Reading a nanobody interface on spore protein SP21

The surface covered here belongs to spore protein SP21 from Pelotomaculum: two stretches of strand with their adjoining loops, mixing hydrophobic side chains with polar and acidic ones. The binder is a nanobody. All structures are models, and each outcome reflects a computed assessment of the interface, with no affinity measured.

Target sequence: MNSDPTILAEESHSYPLMSGWPYSTSAMPGPWFGQNPVGAIIPKVDIIETDSSVIYIFDLAGADSSKIELEISASEISIKAPVATPDNKHLNDRYIYQERPKGTYARLLAPPANVNLDEVKADFKDGILKVNFPKLSRRS

Starting nanobody: EVQLVESGGGLVQTGDSLRLSCAASGSISGDYSMAWFRQAPGKQRELVARVLNWFLTQYADFAKVRFTISRDTAKQTVYLQMSSLRPEDTAVYYCAVRIDGVEYWGQGTQVTVSS

Predicted complex (target, then binder):
Amino acid sequence: MNSDPTILAEESHSYPLMSGWPYSTSAMPGPWFGQNPVGAIIPKVDIIETDSSVIYIFDLAGADSSKIELEISASEISIKAPVATPDNKHLNDRYIYQERPKGTYARLLAPPANVNLDEVKADFKDGILKVNFPKLSRRS
Amino acid sequence: EVQLVESGGGLVQTGDSLRLSCAASGSISGDYSMAWFRQAPGKQRELVARVLNWFLTQYADFAKVRFTISRDTAKQTVYLQMSSLRPEDTAVYYCAVRIDGVEYWGQGTQVTVSS
């Protein structure tokens, strides 16, 4: 059974059912968990493993750096970052054409396994959020 | 040198809210993190929440919906707002601060949630 159209219509951004879902490319979502917030701009992510760390790199172009919220638990990473919309001086203007995404970046992801969550570090620069998860020390 | 003074614990009923506070005394320069841990009778001490920097927080899975950690850097104080309390939240809650890899611990404040 590929999917139930009624269920997909009700959730607007629901993911296809895995049973029978045709993968037409080899592109797979990474540590994809749960349902992302409805209406969110979903930031793209690259994940890099180094000798000492796992690094998540999020594309948050145009985000208001002062309002980024990053919450981490053993089971999930939650990102919220409103897009800066500084057009207030021209509120009586009208859009003729509007392609830029509006609203809030938001995404839920699984954290990597075998990392030291107490030592997570994050940096935001040039629209890119990097989250560094140091690997666990295997021996005490 | 650093001393932690916890307050806000007590006896409350299921569904109540409670706000814990912890102030660090002494001079702290540079970056530091602050956290709340808890220990129920017969259980290991476990992290509740930690503030690592101005936009990064860490929560235990049980806490991420019902509890909120925040920090007042000027007062060197961390808060834990606990909502929708349940009997399983009954524990001694400990404040911790980490400075340059060294952790300092408070004496703990008892939170008891009755049914």

Residues are numbered sequentially along each chain, without an antibody numbering scheme. Each variant makes one mutation in the nanobody and is compared with the working design, the best so far.

Q: What does R50N, in CDR2, do to the starting design?

A: Predicted binding is much weaker. R50 forms a salt bridge with target D118, and the variant has no reliable modelled pose. Asparagine is shorter and uncharged, so it probably cannot replace that pairing.

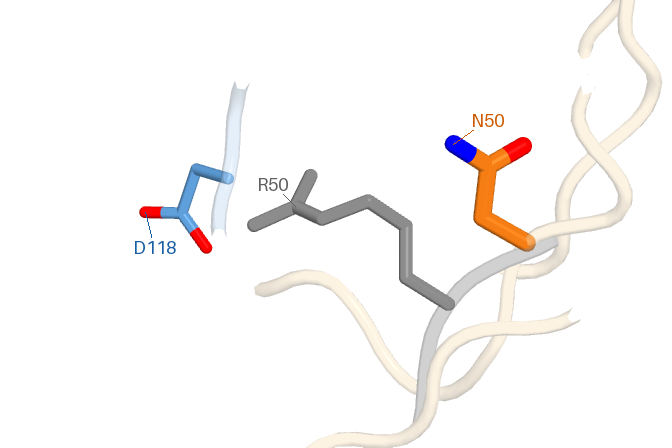
R50N beside target D118, with the old side chain gray, the new one orange and target residues blue. Throughout, dashed lines are the polar contacts of just the one model drawn; the text follows the consensus of the predictions, so the two can differ.

Q: How does F55Y, also in CDR2, fare?

A: The predicted effect is negative. F55 rests against target I68, L70, A122 and L129 and makes a backbone hydrogen bond with L70. With tyrosine, the binder's placement is uncertain. The added hydroxyl may be unwelcome among these hydrophobic neighbors.

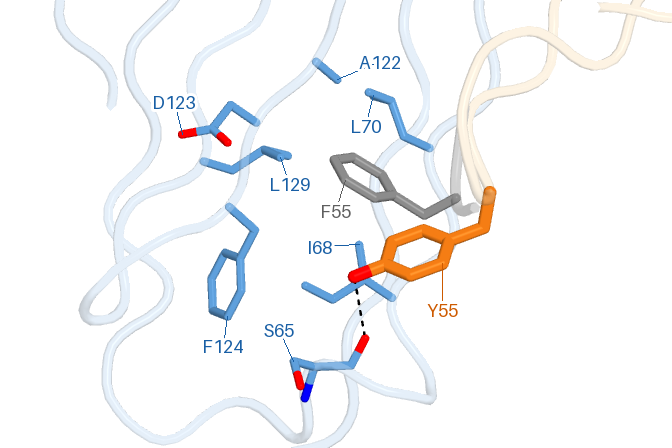
F55Y with target I68, L70, A122, F124 and L129.

Q: What follows from Y59N, further along CDR2?

A: It is predicted to be strongly deleterious. Y59 lies against target E71, and its backbone hydrogen-bonds to target I72. No dependable pose emerges with asparagine. It could in principle keep the backbone bond, so the missing ring is the likelier cause.

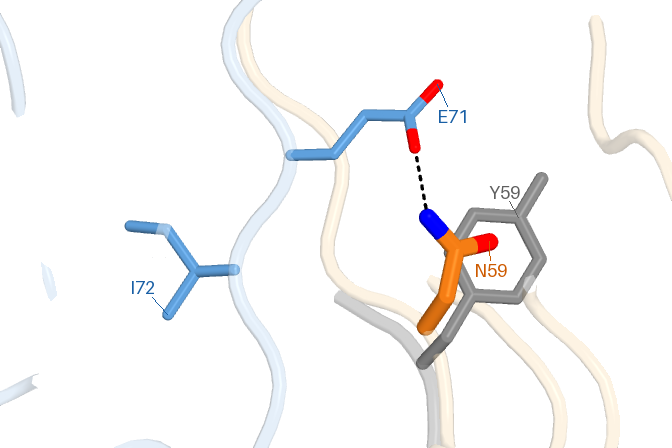
Y59N with target E71 and I72.

Q: And F55W?

A: The predicted effect is strongly negative. The model no longer settles on a clear complex. Tryptophan is aromatic but bulkier, and may fit less well where phenylalanine meets target I68, L70, A122 and L129.

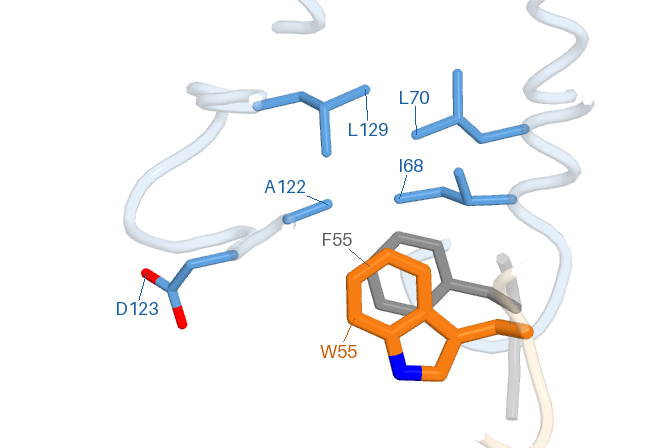
F55W laid onto the earlier design's pose, with target I68, L70, A122, D123 and L129.

Q: What happens with W54T in CDR2?

A: Predicted binding is stronger, and this variant becomes the working design. W54 leans on target S65 and S66, whereas T54 makes no consistent contact with the target. Losing contacts does not explain the gain, though a large ring may be poorly suited to two small polar partners.

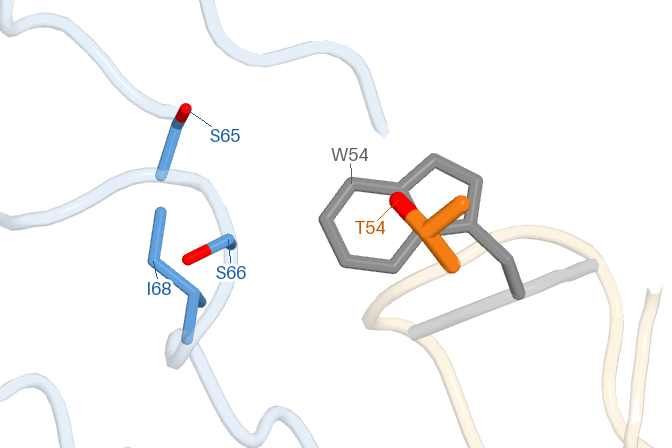
W54T with target S65, S66 and I68.

Q: With T54 in place, what does N53V do in CDR2?

A: Predicted binding becomes far weaker. In the working design, N53 hydrogen-bonds to the backbone of target A122. Valine's side chain cannot make that bond, which may be why the variant lacks a trustworthy pose.

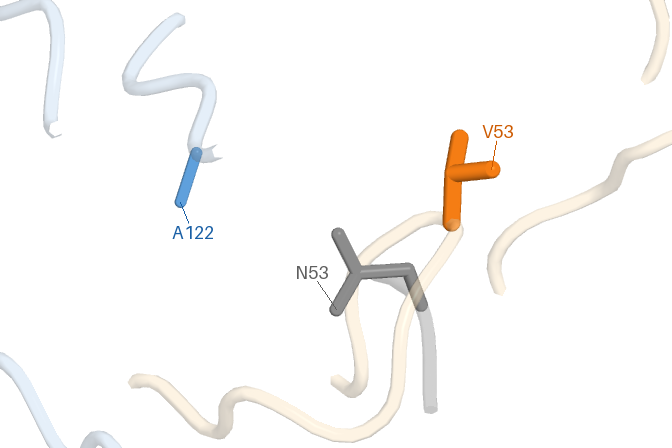
N53V laid onto the earlier design's pose, with target A122.

Q: How does F55D compare?

A: This mutation is predicted to be highly deleterious. F55 now touches target D123 and F124 as well as I68, L70, A122 and L129. Aspartate leaves the pose unresolved, plausibly because it removes the ring and brings a charge into a mostly hydrophobic pocket.

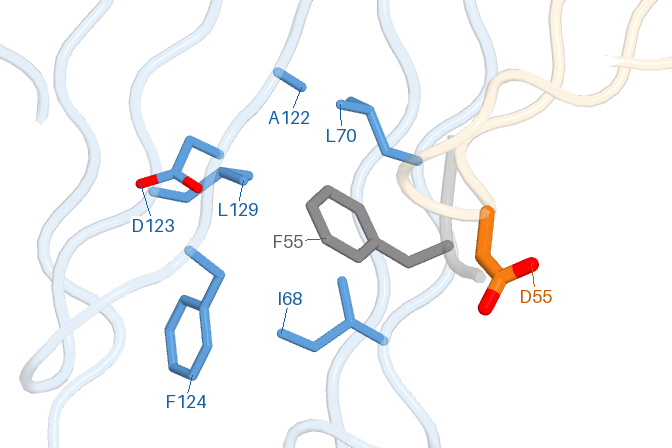
F55D laid onto the earlier design's pose, with target I68, L70, A122, D123, F124 and L129.

Q: What is the effect of T57S in CDR2?

A: The predicted effect is positive, and S57 joins T54 in the working design. Both threonine and serine make backbone hydrogen bonds with target L70 and I72, pairing with the target like an extra strand. Binder Q58 gains a hydrogen bond to target D118. Dropping a methyl group may let this segment settle more comfortably.

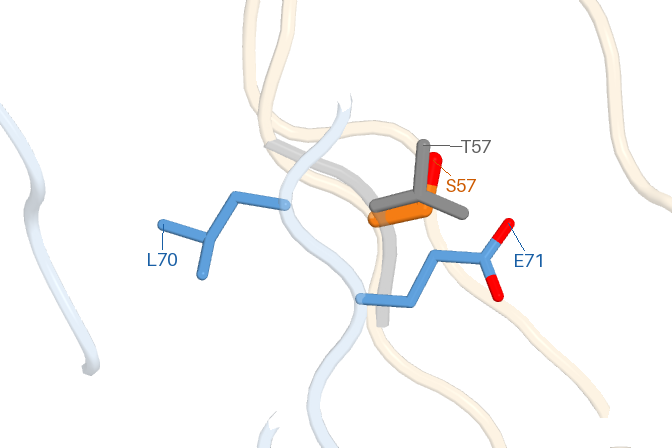
T57S with target L70 and E71.

Q: What does F55W do in this updated design?

A: Predicted binding is weaker. This time there is a pose to inspect: W55 keeps the backbone bond to target L70 and touches I68, L70, A122, D123 and L129, but loses F124. The larger ring seems to sit differently in the pocket, although the penalty is milder than before.

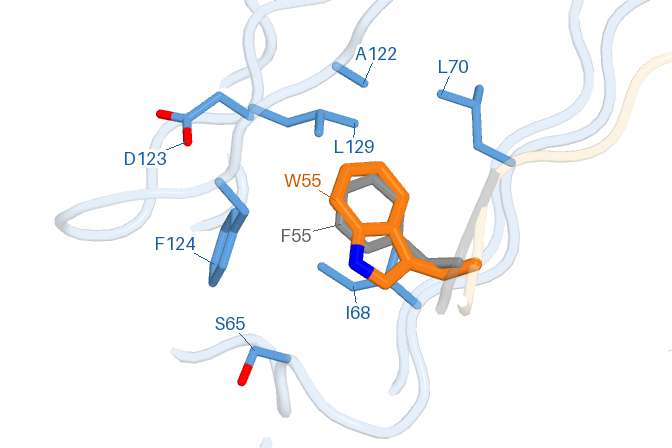
F55W with target I68, L70, A122, D123, F124 and L129.

Q: How does S57V turn out?

A: The predicted effect is sharply negative. The backbone bonds to target L70 and I72 persist. Binder L56 gains contact with target A122, while binder D61 loses its hydrogen bond to the backbone of target S75. These shifts hardly explain so large a drop, but the order of serine, threonine, then valine suggests a preference for a small, polar side chain.

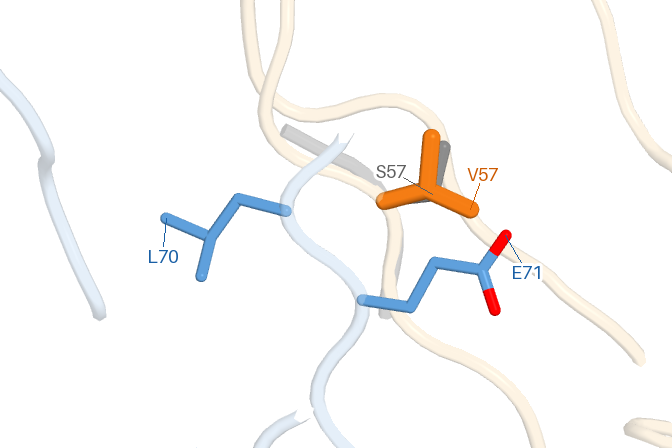
S57V with target L70 and E71.

Q: What about Y59G?

A: Predicted binding is much weaker, and the binder cannot be placed with confidence. Glycine removes the ring that covers target E71. Its flexibility may also loosen the backbone that bonds to target I72.

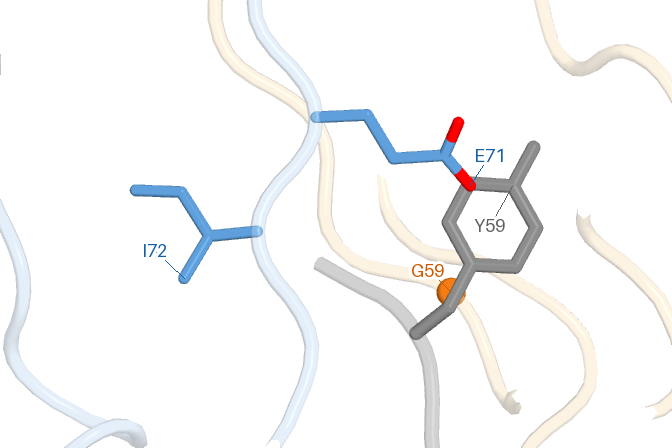
Y59G with target E71 and I72.

Q: What comes of L56N in CDR2?

A: It is predicted to be severely deleterious. L56 nestles against target L70, I72, V120 and K121, bridging the two stretches. Asparagine gives no well-defined complex. Since it is similar in size, its polarity is the likely mismatch with this largely hydrophobic patch.

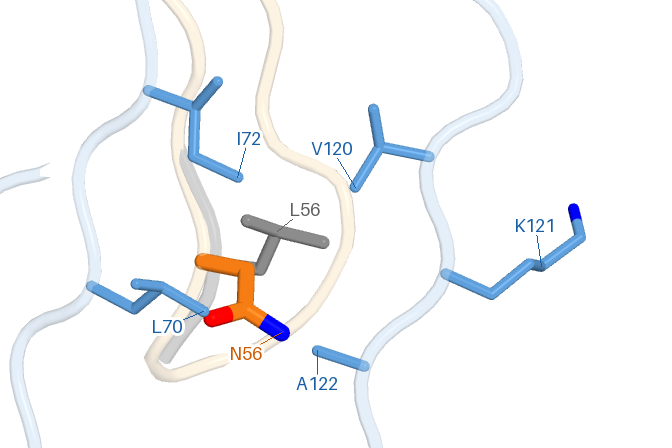
L56N laid onto the earlier design's pose, with target L70, I72, V120, K121 and A122.

Q: How does Y59A fare?

A: The predicted effect is strongly negative, again without a reliable pose. Alanine lacks glycine's extra flexibility, yet neither it nor asparagine substitutes for tyrosine. Together they suggest that the large side chain against target E71 matters, beyond the backbone bond to I72.

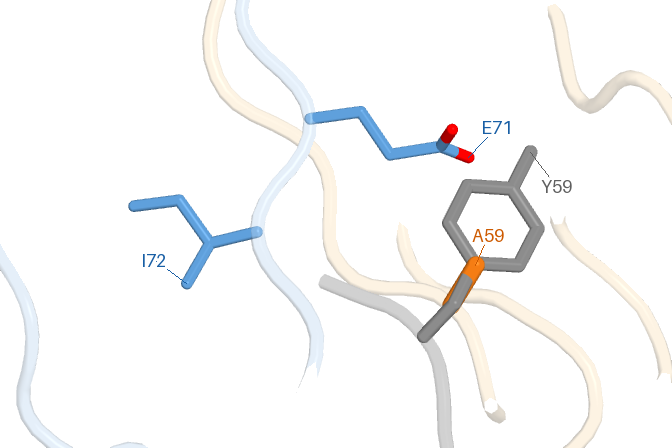
Y59A with target E71 and I72.

Q: What does F55I change?

A: Predicted binding is weaker. Isoleucine keeps the backbone bond to target L70, but its side chain reaches only I68 and A122, giving up packing with L70, D123, F124 and L129. Binder L56 picks up target A122 and binder Q58 picks up target I72, which apparently does not make up for a less fully occupied pocket.

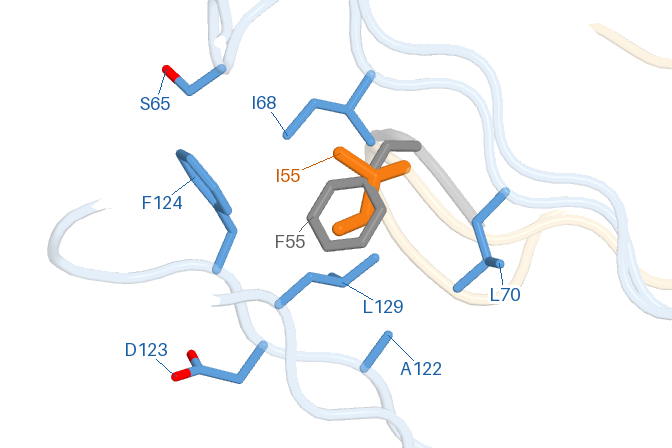
F55I with target I68, L70, A122, D123, F124 and L129.

Q: And F55L?

A: The mutation is predicted to be very deleterious. Phenylalanine's contacts, from target I68 across to L129, give way to an uncertain pose. As with isoleucine, hydrophobicity alone seems insufficient without the flat ring. The contacts do not show why leucine fares worse.

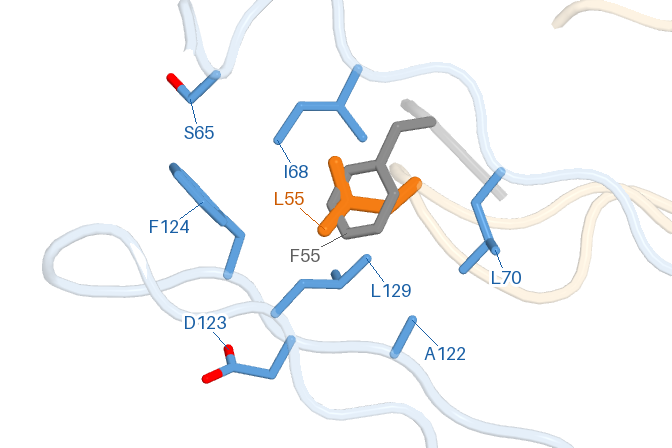
F55L with target I68, L70, A122, D123, F124 and L129.

Q: What happens with Q58L in CDR2?

A: Predicted binding is much stronger, so L58 enters the working design. Q58 touches target L117 and hydrogen-bonds to D118, while leucine lies against I72, D118 and V120. Binder R98, in CDR3, also gains a salt bridge with target D118 and a hydrogen bond to its backbone. Leucine probably extends the hydrophobic contact beside L56 while leaving the aspartate to a charged partner.

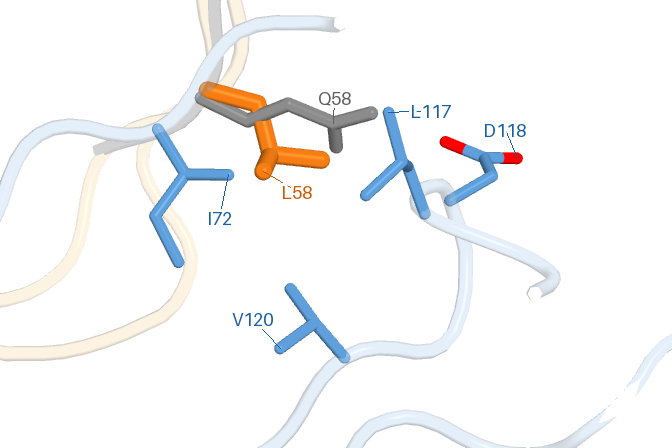
Q58L with target I72, L117, D118 and V120.

Q: What is the result of T54H?

A: It is predicted to be neutral, and the working design keeps T54. Threonine has no lasting target contact, and histidine only grazes target S65. This position appears to contribute little directly with either residue.

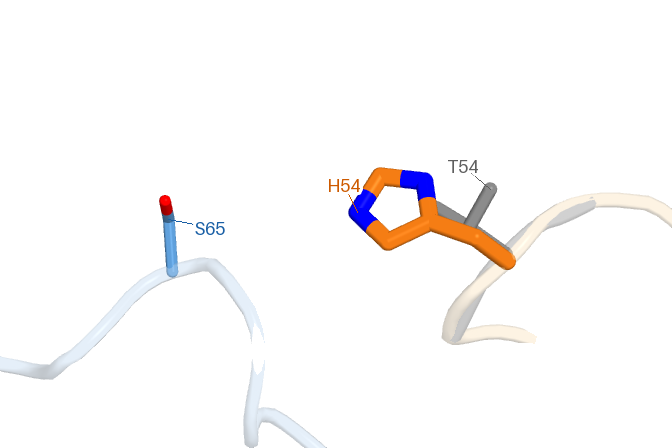
T54H with target S65.

The best design overall carries W54T, T57S and Q58L. Its predicted binding is much stronger than that of the starting nanobody, and its interface is modelled with confidence.

Final nanobody: EVQLVESGGGLVQTGDSLRLSCAASGSISGDYSMAWFRQAPGKQRELVARVLNTFLSLYADFAKVRFTISRDTAKQTVYLQMSSLRPEDTAVYYCAVRIDGVEYWGQGTQVTVSS

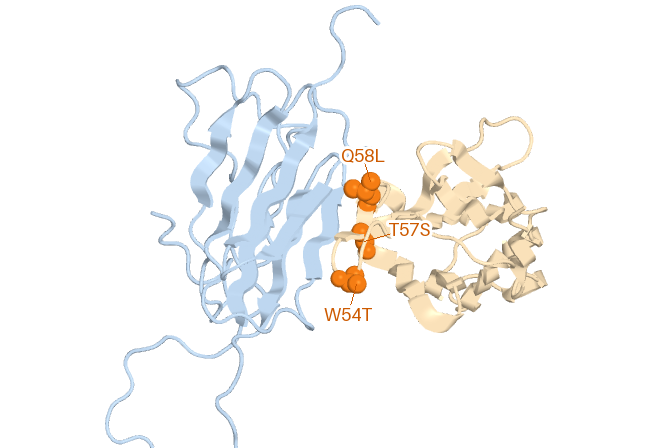
The whole final complex, with the target pale blue, the binder pale orange and the side chains that differ from the start as orange spheres.

The predictions favor a binder whose CDR2 runs along the target's strand, with backbone hydrogen bonds from positions 55, 57 and 59 to target L70 and I72. Position 55 prefers phenylalanine in the pocket lined by target I68, L70, A122, F124 and L129. Leucines at 56 and 58 cover the hydrophobic patch around target I72 and V120. Position 57 does best with a small serine, and 59 with tyrosine against target E71.

Around this core, the predictions favor matched polar partners: binder R50 for target D118, and binder N53 for the backbone of target A122. The final model also pairs binder R98 with target D118 and E119, and framework residues D61 and K64 with target S73, S75 and E76, though no variant tests these three binder positions.

The predictions argue against larger, more polar or aliphatic replacements for F55, a polar residue at 56, valine at 53 or 57, small side chains at 59, and losing the arginine at 50. At position 54, they favor avoiding tryptophan: threonine serves with no steady target contact, and histidine does about as well.